Biochemist: The target is a phage protein from Xenorhabdus, possibly one domain of it: MTVSLINKKNGEPSIELTNGNWFEILDIPGMERLIDTEHFCDSVEGNANTAQKMADLIANWAPLDKWGNGDPEFQERLKNRVVEFLRTCEGFYTY
The starting binder is a nanobody, numbered straight along the chain: QVQLQESGGGLVQAGGSLRLSCAASGTISSIRPDGWYRQAPGKERELVAGINSYGKTIYADSVKGRFTISRDNAKNTVYLQMNSLKPEDTAVYYCAVHQPDEYEPFLLEPYWGQGTQVTVSS

Folding the sequences together gives this model.
């Protein structure tokens, strides 16, 4: 199962995450002040300013994959892609 | 590949209503349009309404309370009921589906229909 983060302007760029990676993002301390972290099956949305604040939290966070001893390069690429999306989107919602 | 067909646009006076439809078809067996966008002249395409795989909806602030998105999963069709239309709603309306990119990990590519014109006269 995946979660799509869709750019409200032009529909692109947009990204797709596994539910597990999305849940790790939702668990980052401070995220609960920015977006709804309790109803993860609902569509979540944020404006560009909220997305920038989310990007700051994620950029300063240790690798997201707490599920294992996976590929650190993959985890870092995922983190960087999510941060890049959030810093460049003009608002987003989840699908 | 994937094809989206918007319909239901037209010319309507302010305060009127229109119902847009978007039917999805293609070689992919499970195609689900995920939202409606609109593009006014000289502007970027912006989200109007979205609907996720669980049926939960979101709306642009400018249309909340006036527009309703819905989906018929059996027909792979999404609808946009547009009530209390205003001249600022004038735009080409597009439905979208997002699919994973073949080459870039994590990237989604939008696919669009040709759009349907909605014109609201004052």
């Amino acid at each position: 199962m995946t979660v799509s983060l869709i750019n409200k302007k032009n529909g692109e760029p947009s990204i797709e995450l596994t539910n597990g990676n999305w849940f790790e993002i939702l668990d980052i301390p401070g995220m609960e002040r920015l977006i709804d972290t309790e109803h993860f099956c609902d569509s979540v949305e944020g404006n560009a300013n909220t997305a920038q604040k989310m990007a700051d939290l994620i950029a300063n966070w240790a690798p997201l994959d707490k599920w294992g001893n996976g590929d650190p390069e993959f985890q870092e690429r995922l983190k960087n892609r999510v941060v890049e999306f959030l810093r460049t989107c003009e608002g987003f919602y989840t699908y | 590949q994937v094809q989206l067909q918007e319909s239901g646009g037209g010319l309507v006076q302010a305060g009127g209503s229109l119902r847009l439809s978007c039917a999805a078809s293609g070689t992919i067996s499970s195609i689900r349009p995920d939202g409606w966008y609109r593009q006014a002249p000289g502007k970027e395409r912006e989200l109007v309404a979205g609907i996720n795989s669980y049926g939960k909806t979101i709306y642009a602030d400018s249309v909340k309370g006036r527009f309703t998105i819905s989906r018929d999963n059996a027909k792979n069709t999404v609808y946009l009921q547009m009530n209390s239309l205003k001249p600022e709603d004038t735009a080409v309306y597009y439905c979208a589906v997002h699919q994973p990119d073949e080459y870039e990990p994590f990237l989604l590519e939008p696919y669009w229909g040709q759009g349907t014109q909605v014109t609201v006269s004052s």
Where do the two meet?

Structural biologist: The target offers strand residues Ser4 to Asn7 and Ser14 to Glu16, the loop from Lys8 to Glu12, a second loop at Cys41 to Ser43, the end strand Tyr93 to Tyr95, and a helical face with Phe74, Leu78 and Arg81. In the binder, CDR1 and CDR2 face the end strand and the Cys41 loop, while CDR3 runs along Ser14 to Glu16 towards the helices. These structures and the binding outcomes alike are computed from models of the complex, not measured. Each design alters the current lead, and its substitutions are kept only if it is predicted to bind better.

Biochemist: Start in CDR3, with Phe106→Ile and Leu108→Asp together.

Structural biologist: The pair is predicted to impair binding severely, so the lead stays. In the lead, Phe106 lies against the target's Phe74, Leu78 and Arg81, and Leu108 against Ser4, Ser14, Ile15 and Glu16. The variant has no reliable modelled position. Aspartate probably suits this spot badly, being charged beside Ile15 and negative like Glu16.

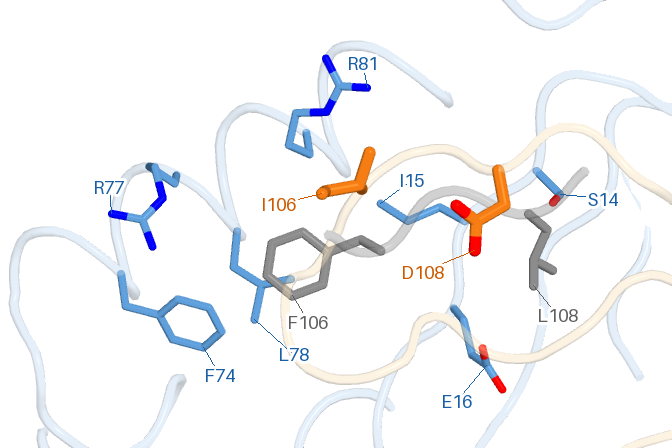
Close-up of Phe106→Ile and Leu108→Asp, old side chains gray, new ones orange, and target residues blue, including Phe74, Leu78, Ile15 and Glu16. Here and below, any dashes link polar atoms that lie close in one sampled model; the discussion ignores those that don't recur across predictions.

Biochemist: What about Asp34→Leu in CDR1 with Asn52→Trp in CDR2?

Structural biologist: Predicted affinity is much lower, and neither change is kept. Asp34 and Asn52 both rest on the target's Tyr95, and the Asn52 side chain also hydrogen-bonds to the backbone of Cys41. The new contacts can't be read with confidence. Tryptophan is far bulkier than asparagine, so it may not fit in the same space.

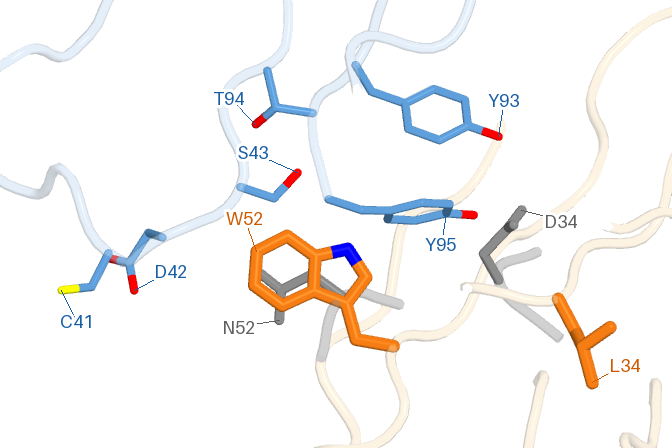
Close-up of Asn52→Trp and Asp34→Leu, with target residues Cys41, Tyr93 and Tyr95.

Biochemist: Back in CDR3, consider Leu108→Ala with Pro110→Ser.

Structural biologist: This design, too, is predicted to bind far more weakly than the lead, which is unchanged. Leu108 covers Ile15 and its neighbours; Pro110 sits on the target's Glu12. The model gives no trustworthy placement for the replacements. Alanine keeps the nonpolar character but loses most of the bulk, a likely cost, though the serine may share the blame.

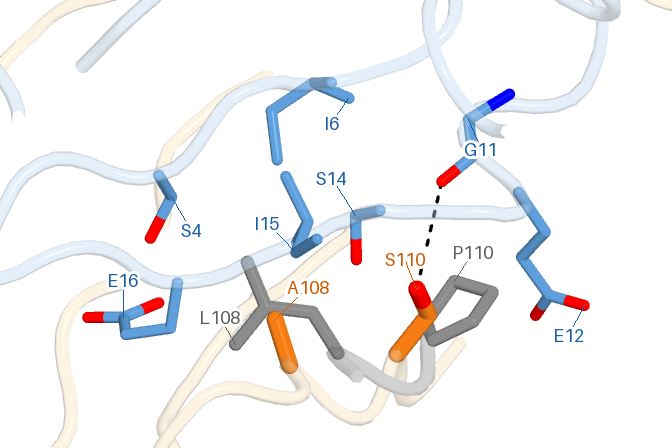
Close-up of Leu108→Ala and Pro110→Ser, with target residues Ser4, Ile15, Glu16 and Glu12.

Biochemist: Tyr54→Arg, alone, in CDR2?

Structural biologist: Predicted affinity is essentially unchanged, so the substitution isn't carried forward. Tyr54 packs against Cys41 of the target; Arg54 instead hydrogen-bonds through its side chain to the Cys41 backbone. Asp34 gains a hydrogen bond to Tyr95, while Arg45 loses its packing on Asn10. The gains and losses plausibly cancel.

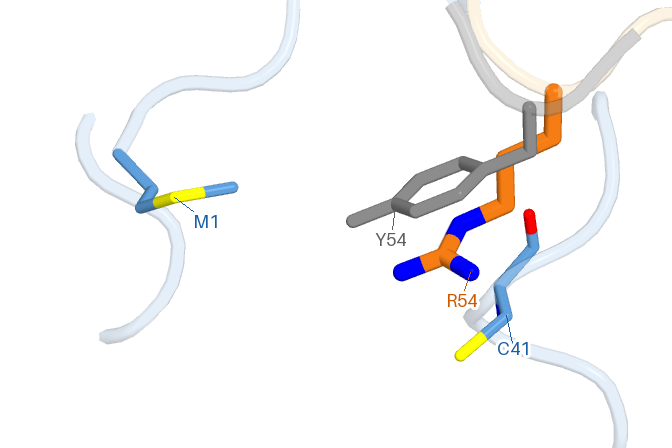
Close-up of Tyr54→Arg, with target residues Met1 and Cys41.

Biochemist: And Gly50→Glu, also CDR2?

Structural biologist: On its own, it is predicted to impair binding drastically; the lead holds. Gly50 makes only slight contact with the target's Tyr93, and how Glu50 would sit is unclear. The likely problem is a bulky, charged side chain where there was none.

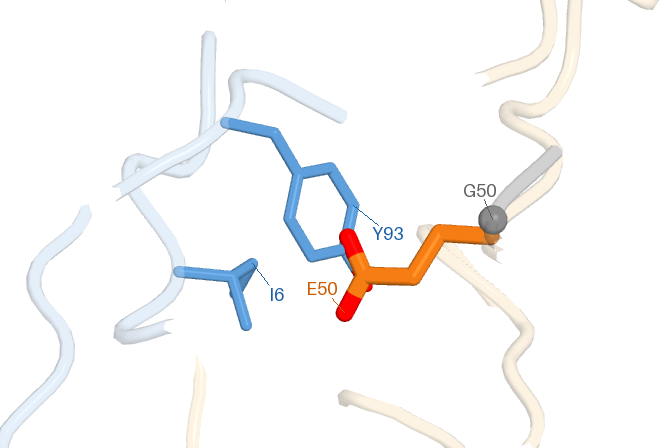
Close-up of Gly50→Glu, laid onto the earlier design's pose, with target residues Ile6 and Tyr93.

Biochemist: Next, Tyr54→Val in CDR2 together with Pro110→Gln in CDR3.

Structural biologist: Predicted affinity is lower, and the lead is kept. Val54 leaves Cys41 for Met1, and Gln110 gives up Glu12 for a light touch on Asn10 and Gly11. The whole pose shifts, costing backbone-to-backbone hydrogen bonds from Arg45 to Asn10 and from Leu47 to Lys8. Losing those bonds may explain the drop, but the pair can't be untangled.

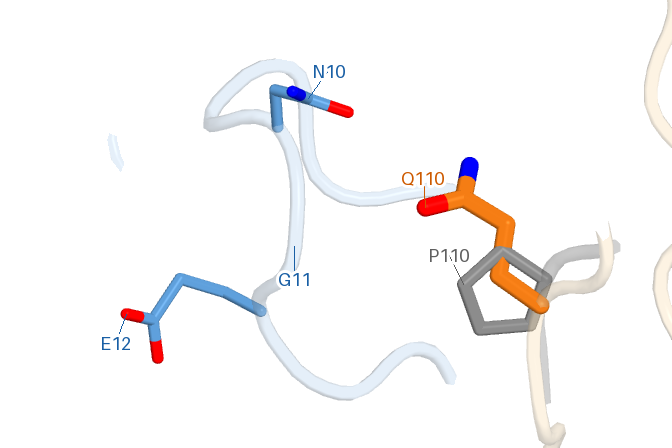
Close-up of Pro110→Gln, with target residues Asn10, Gly11 and Glu12.

Biochemist: Asn52→Gly with Leu107→Ile, so CDR2 and CDR3 again?

Structural biologist: The combination is predicted to impair binding, and the lead remains. Leu107 only grazes the target's Ser14, whereas Asn52 bonds to the Cys41 backbone and packs on Tyr95. The variant's own contacts are uncertain. Still, glycine has no side chain with which to replace what Asn52 does, which probably matters.

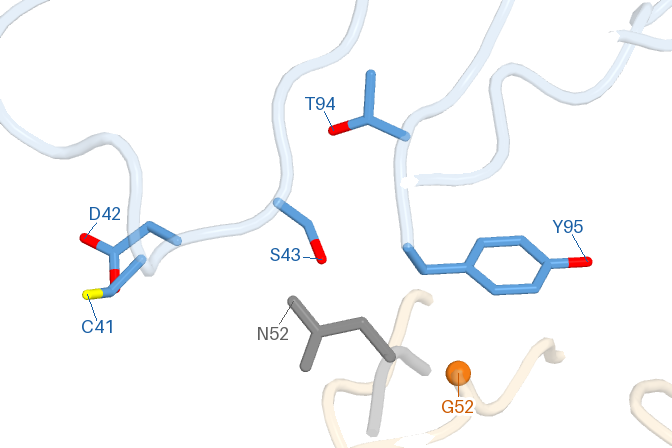
Close-up of Asn52→Gly, with target residues Cys41, Asp42 and Tyr95.

Biochemist: Now try aromatics at two of these positions: Asn52→Tyr and Leu108→Tyr.

Structural biologist: A large loss of affinity is predicted, so neither tyrosine enters the lead. Asn52's bond to Cys41 and Leu108's packing around Ile15 are both put at risk, though no dependable pose shows what replaces them. Tyrosine is larger than either original residue, and crowding is a reasonable guess at one site or both.

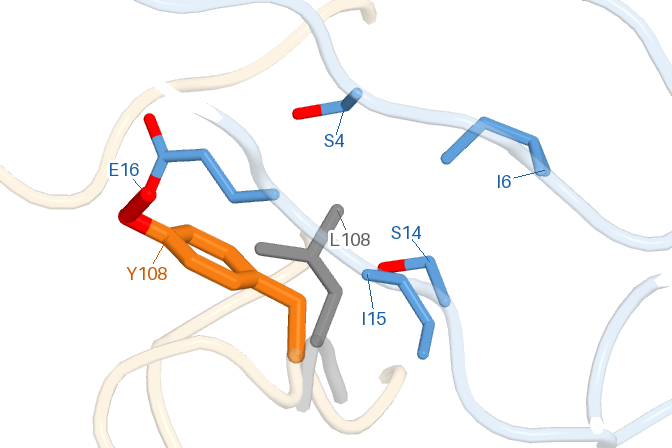
Close-up of Leu108→Tyr, with target residues Ser4, Ser14, Ile15 and Glu16.

Biochemist: Arg32→Lys in CDR1, paired with His98→Tyr in CDR3?

Structural biologist: It is predicted to bind much less well than the lead, which stands. Arg32 just brushes the target's Tyr95. His98 does more, packing on Ile6 and hydrogen-bonding through its side chain to the Gly11 backbone. The new arrangement isn't resolved. Lysine keeps arginine's positive charge, so suspicion falls on position 98, but this pair can't prove it.

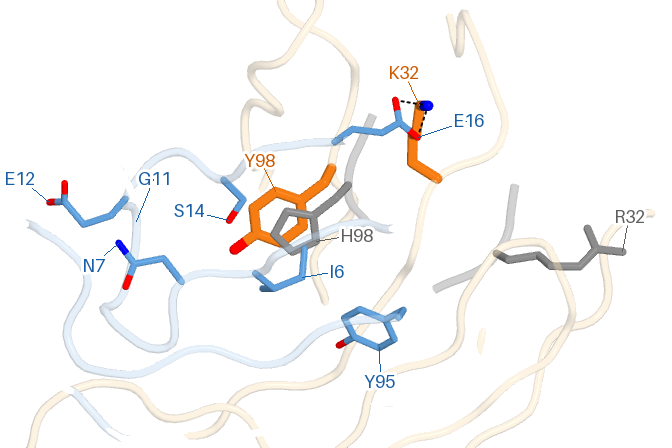
Close-up of His98→Tyr and Arg32→Lys, with target residues Ile6, Gly11 and Tyr95.

Biochemist: Ser53→Lys in CDR2 with Leu107→Trp in CDR3?

Structural biologist: Predicted affinity falls, and the lead is unaltered. Both original residues are marginal: Ser53 is just within reach of Tyr95, Leu107 of Ser14. With no confident model of the variant, the contacts don't explain the result. Both new side chains are much larger, which may be a burden.

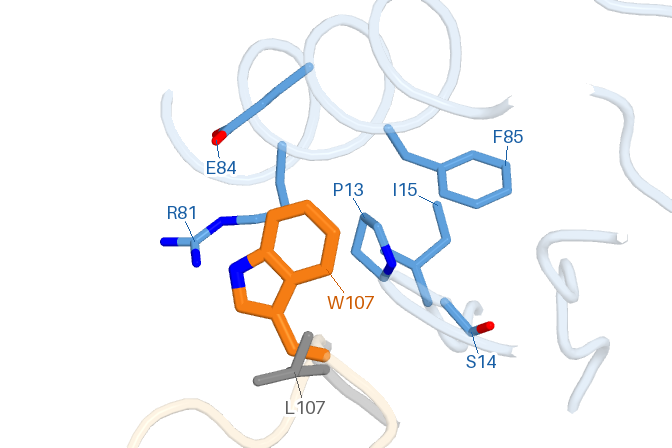
Close-up of Leu107→Trp, with target residues Ser14, Ile15 and Arg81.

Biochemist: Ile58→Gln, by itself, at the end of CDR2?

Structural biologist: This single substitution is predicted to impair binding badly, so Ile58 stays. It packs on the ring of the target's Tyr93. Where Gln58 would go is not clear, but a polar side chain is probably a poor substitute for a nonpolar one against that ring.

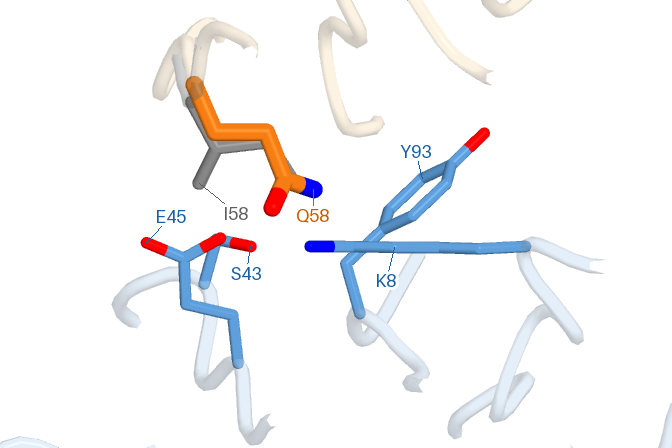
Close-up of Ile58→Gln, with target residues Ser43, Glu45 and Tyr93.

Biochemist: In CDR3, Pro105→Ile alongside Phe106→Leu?

Structural biologist: Predicted affinity is lower despite some new contacts, and the lead is retained. Ile105 now packs on Phe74, Arg77 and Leu78, where Pro105 hardly met Arg81. Leu106 keeps Leu78 and Arg81 but swaps Phe74 for Ile15 and Leu17. Meanwhile Arg45 and Leu47 lose their backbone-to-backbone bonds to Asn10 and Lys8, a loss that may outweigh the gains.

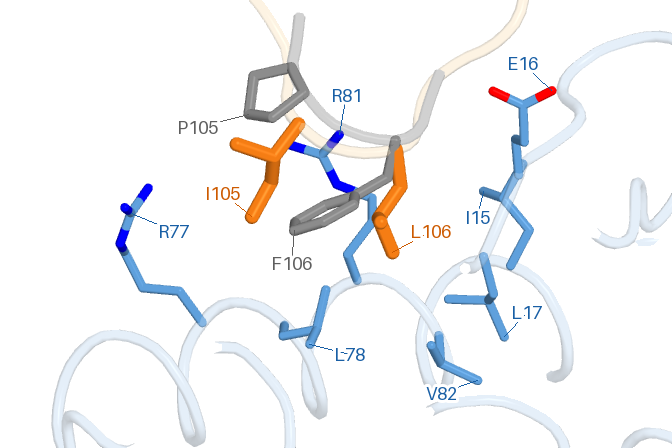
Close-up of Phe106→Leu and Pro105→Ile, with target residues Ile15, Leu78 and Arg81.

Biochemist: Lys56→Ser in CDR2 with Leu107→Tyr in CDR3?

Structural biologist: Together they are predicted to improve binding, and this design becomes the current lead. Lys56 was barely in contact; Ser56 packs on Asp42 and Ser43 and its side chain hydrogen-bonds to the Ser43 backbone. Tyr107 packs on Ile15 and Arg81 and hydrogen-bonds to Arg81. Tyrosine pairs an aromatic ring with a polar hydroxyl, which plausibly suits that mixed surface. The two contributions aren't separated.

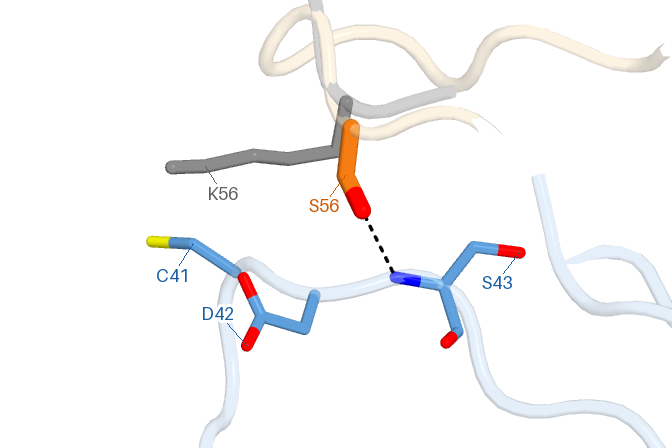
Close-up of Lys56→Ser, with target residues Cys41, Asp42 and Ser43.

Biochemist: From that lead, Phe106→Gly and Tyr107→Val?

Structural biologist: Predicted affinity drops steeply, so both aromatics remain. Phe106 supplies the packing on Phe74 and Leu78, Tyr107 the contacts with Ile15 and Arg81. The variant can't be placed reliably, but glycine has no side chain to pack and valine none to hydrogen-bond, so both probably give something up.

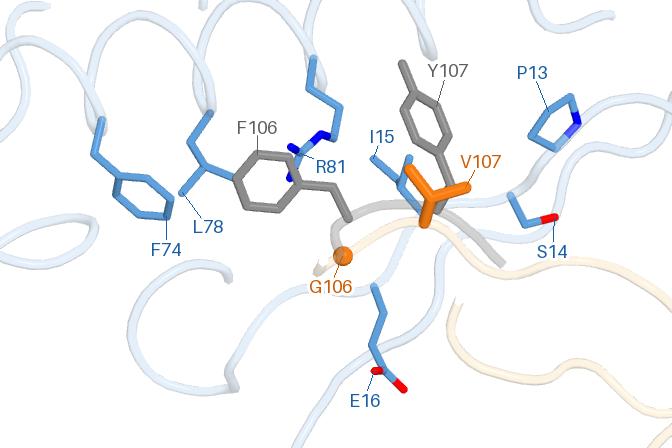
Close-up of Phe106→Gly and Tyr107→Val, with target residues Phe74, Leu78, Ile15 and Arg81.

Biochemist: Can His98→Tyr be judged without a partner?

Structural biologist: Yes: alone, it is still predicted to impair binding greatly, and His98 is kept. The histidine's packing on Ile6 and its bond to the Gly11 backbone are what is at stake. No clear pose emerges for Tyr98; its greater size is a plausible obstacle.

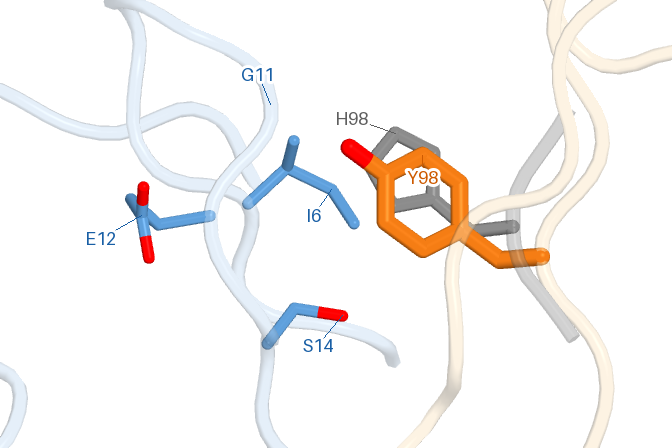
Close-up of His98→Tyr, with target residues Ile6, Gly11 and Glu12.

Biochemist: Pro33→Val in CDR1?

Structural biologist: It is predicted to improve binding, and the design takes over as the current lead. The contacts hardly say why. Val33 touches Tyr95 as faintly as Pro33 did, and the one reported gain is Ser53 now packing on Tyr95. An indirect effect on the neighbouring loops is possible, but that is only a guess.

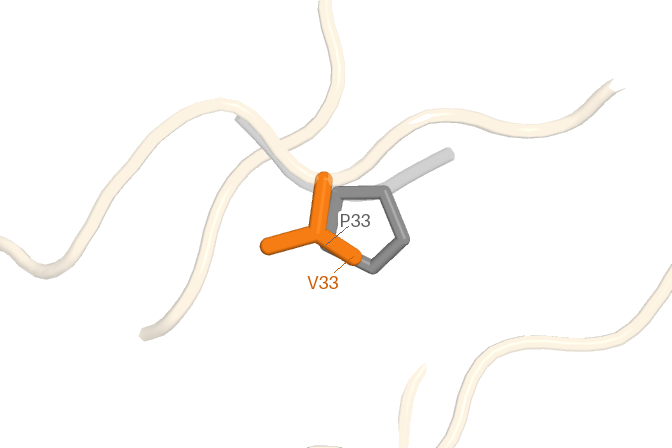
Close-up of Pro33→Val; no target residue is close enough to be drawn.

Biochemist: And Pro110→Ser, this time alone?

Structural biologist: Binding is predicted to be far weaker, so the proline stays. Pro110 packs on Glu12; Ser110 merely skims Gly11 and Glu12. Asp34, over in CDR1, also loses its contacts with Ile6 and Tyr93. Serine is smaller and more polar, and so probably a weaker packing partner.

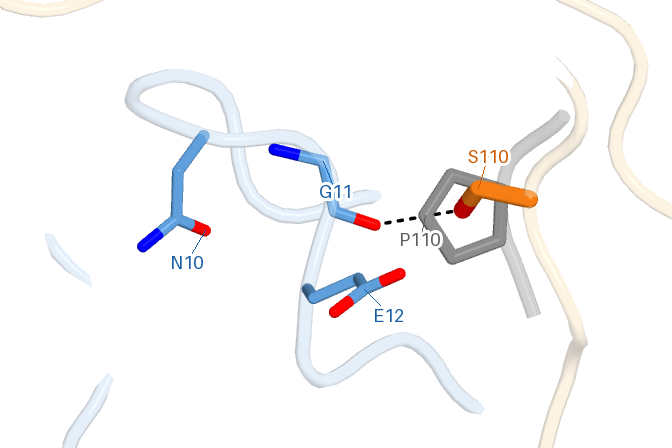
Close-up of Pro110→Ser, with target residues Asn10, Gly11 and Glu12.

Biochemist: Arg32→Tyr in CDR1 with Gly50→Met in CDR2?

Structural biologist: The pair is predicted to impair binding strongly, and the lead is not replaced. Tyr32 still packs on Tyr95, and Met50 gains Ser43, Tyr93 and Tyr95. Yet Asp34 loses its packing on Ile6 and its backbone hydrogen bond to Tyr93, and Tyr37 gives up its bond to the Asn7 backbone. Met50's added bulk may disturb these neighbours.

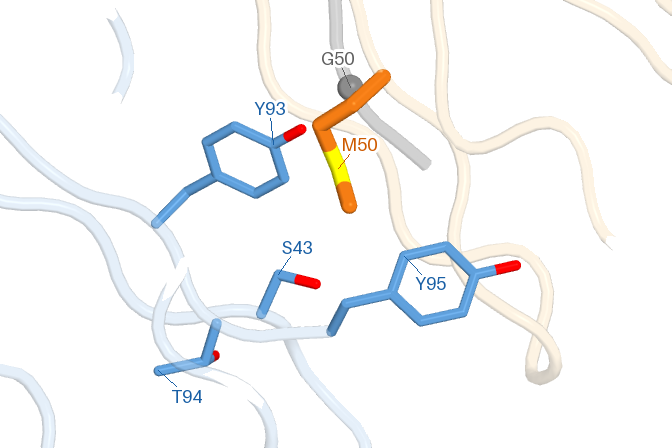
Close-up of Gly50→Met, with target residues Ser43, Tyr93 and Tyr95.

Biochemist: So which design is best overall?

Structural biologist: The one carrying Pro33→Val, Lys56→Ser and Leu107→Tyr. Its predicted affinity is far higher than the starting design's, though confidence in the modelled interface is only moderate. Its sequence: QVQLQESGGGLVQAGGSLRLSCAASGTISSIRVDGWYRQAPGKERELVAGINSYGSTIYADSVKGRFTISRDNAKNTVYLQMNSLKPEDTAVYYCAVHQPDEYEPFYLEPYWGQGTQVTVSS

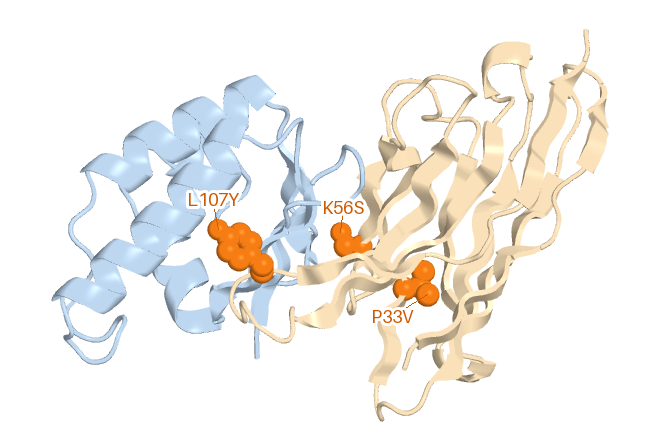
The whole final complex, target pale blue and binder pale orange, with the side chains that differ from the start as orange spheres.

Biochemist: What does this target want from a binder?

Structural biologist: The predictions favor a nonpolar side chain at 58 against Tyr93, proline at 110 against Glu12, and histidine at 98, between Ile6 and the Gly11 backbone. Single substitutions support all three. They also favor leucine at 108 near Ile15 and phenylalanine at 106 against Phe74 and Leu78; every replacement there scored worse, but always with a partner. Asn52, bonded to the Cys41 backbone, carries the same caveat.

Tyrosine at 107 and serine at 56 look favorable as a pair, and valine at 33 on its own, for reasons the contacts leave open. Position 54 seems tolerant, since arginine matches tyrosine there.

What to avoid is a side chain at 50, where glutamate alone does great predicted harm and methionine fares badly in a pair. It also seems wise not to trade the backbone bonds of Arg45 and Leu47 to the Lys8 to Asn10 stretch for extra packing elsewhere.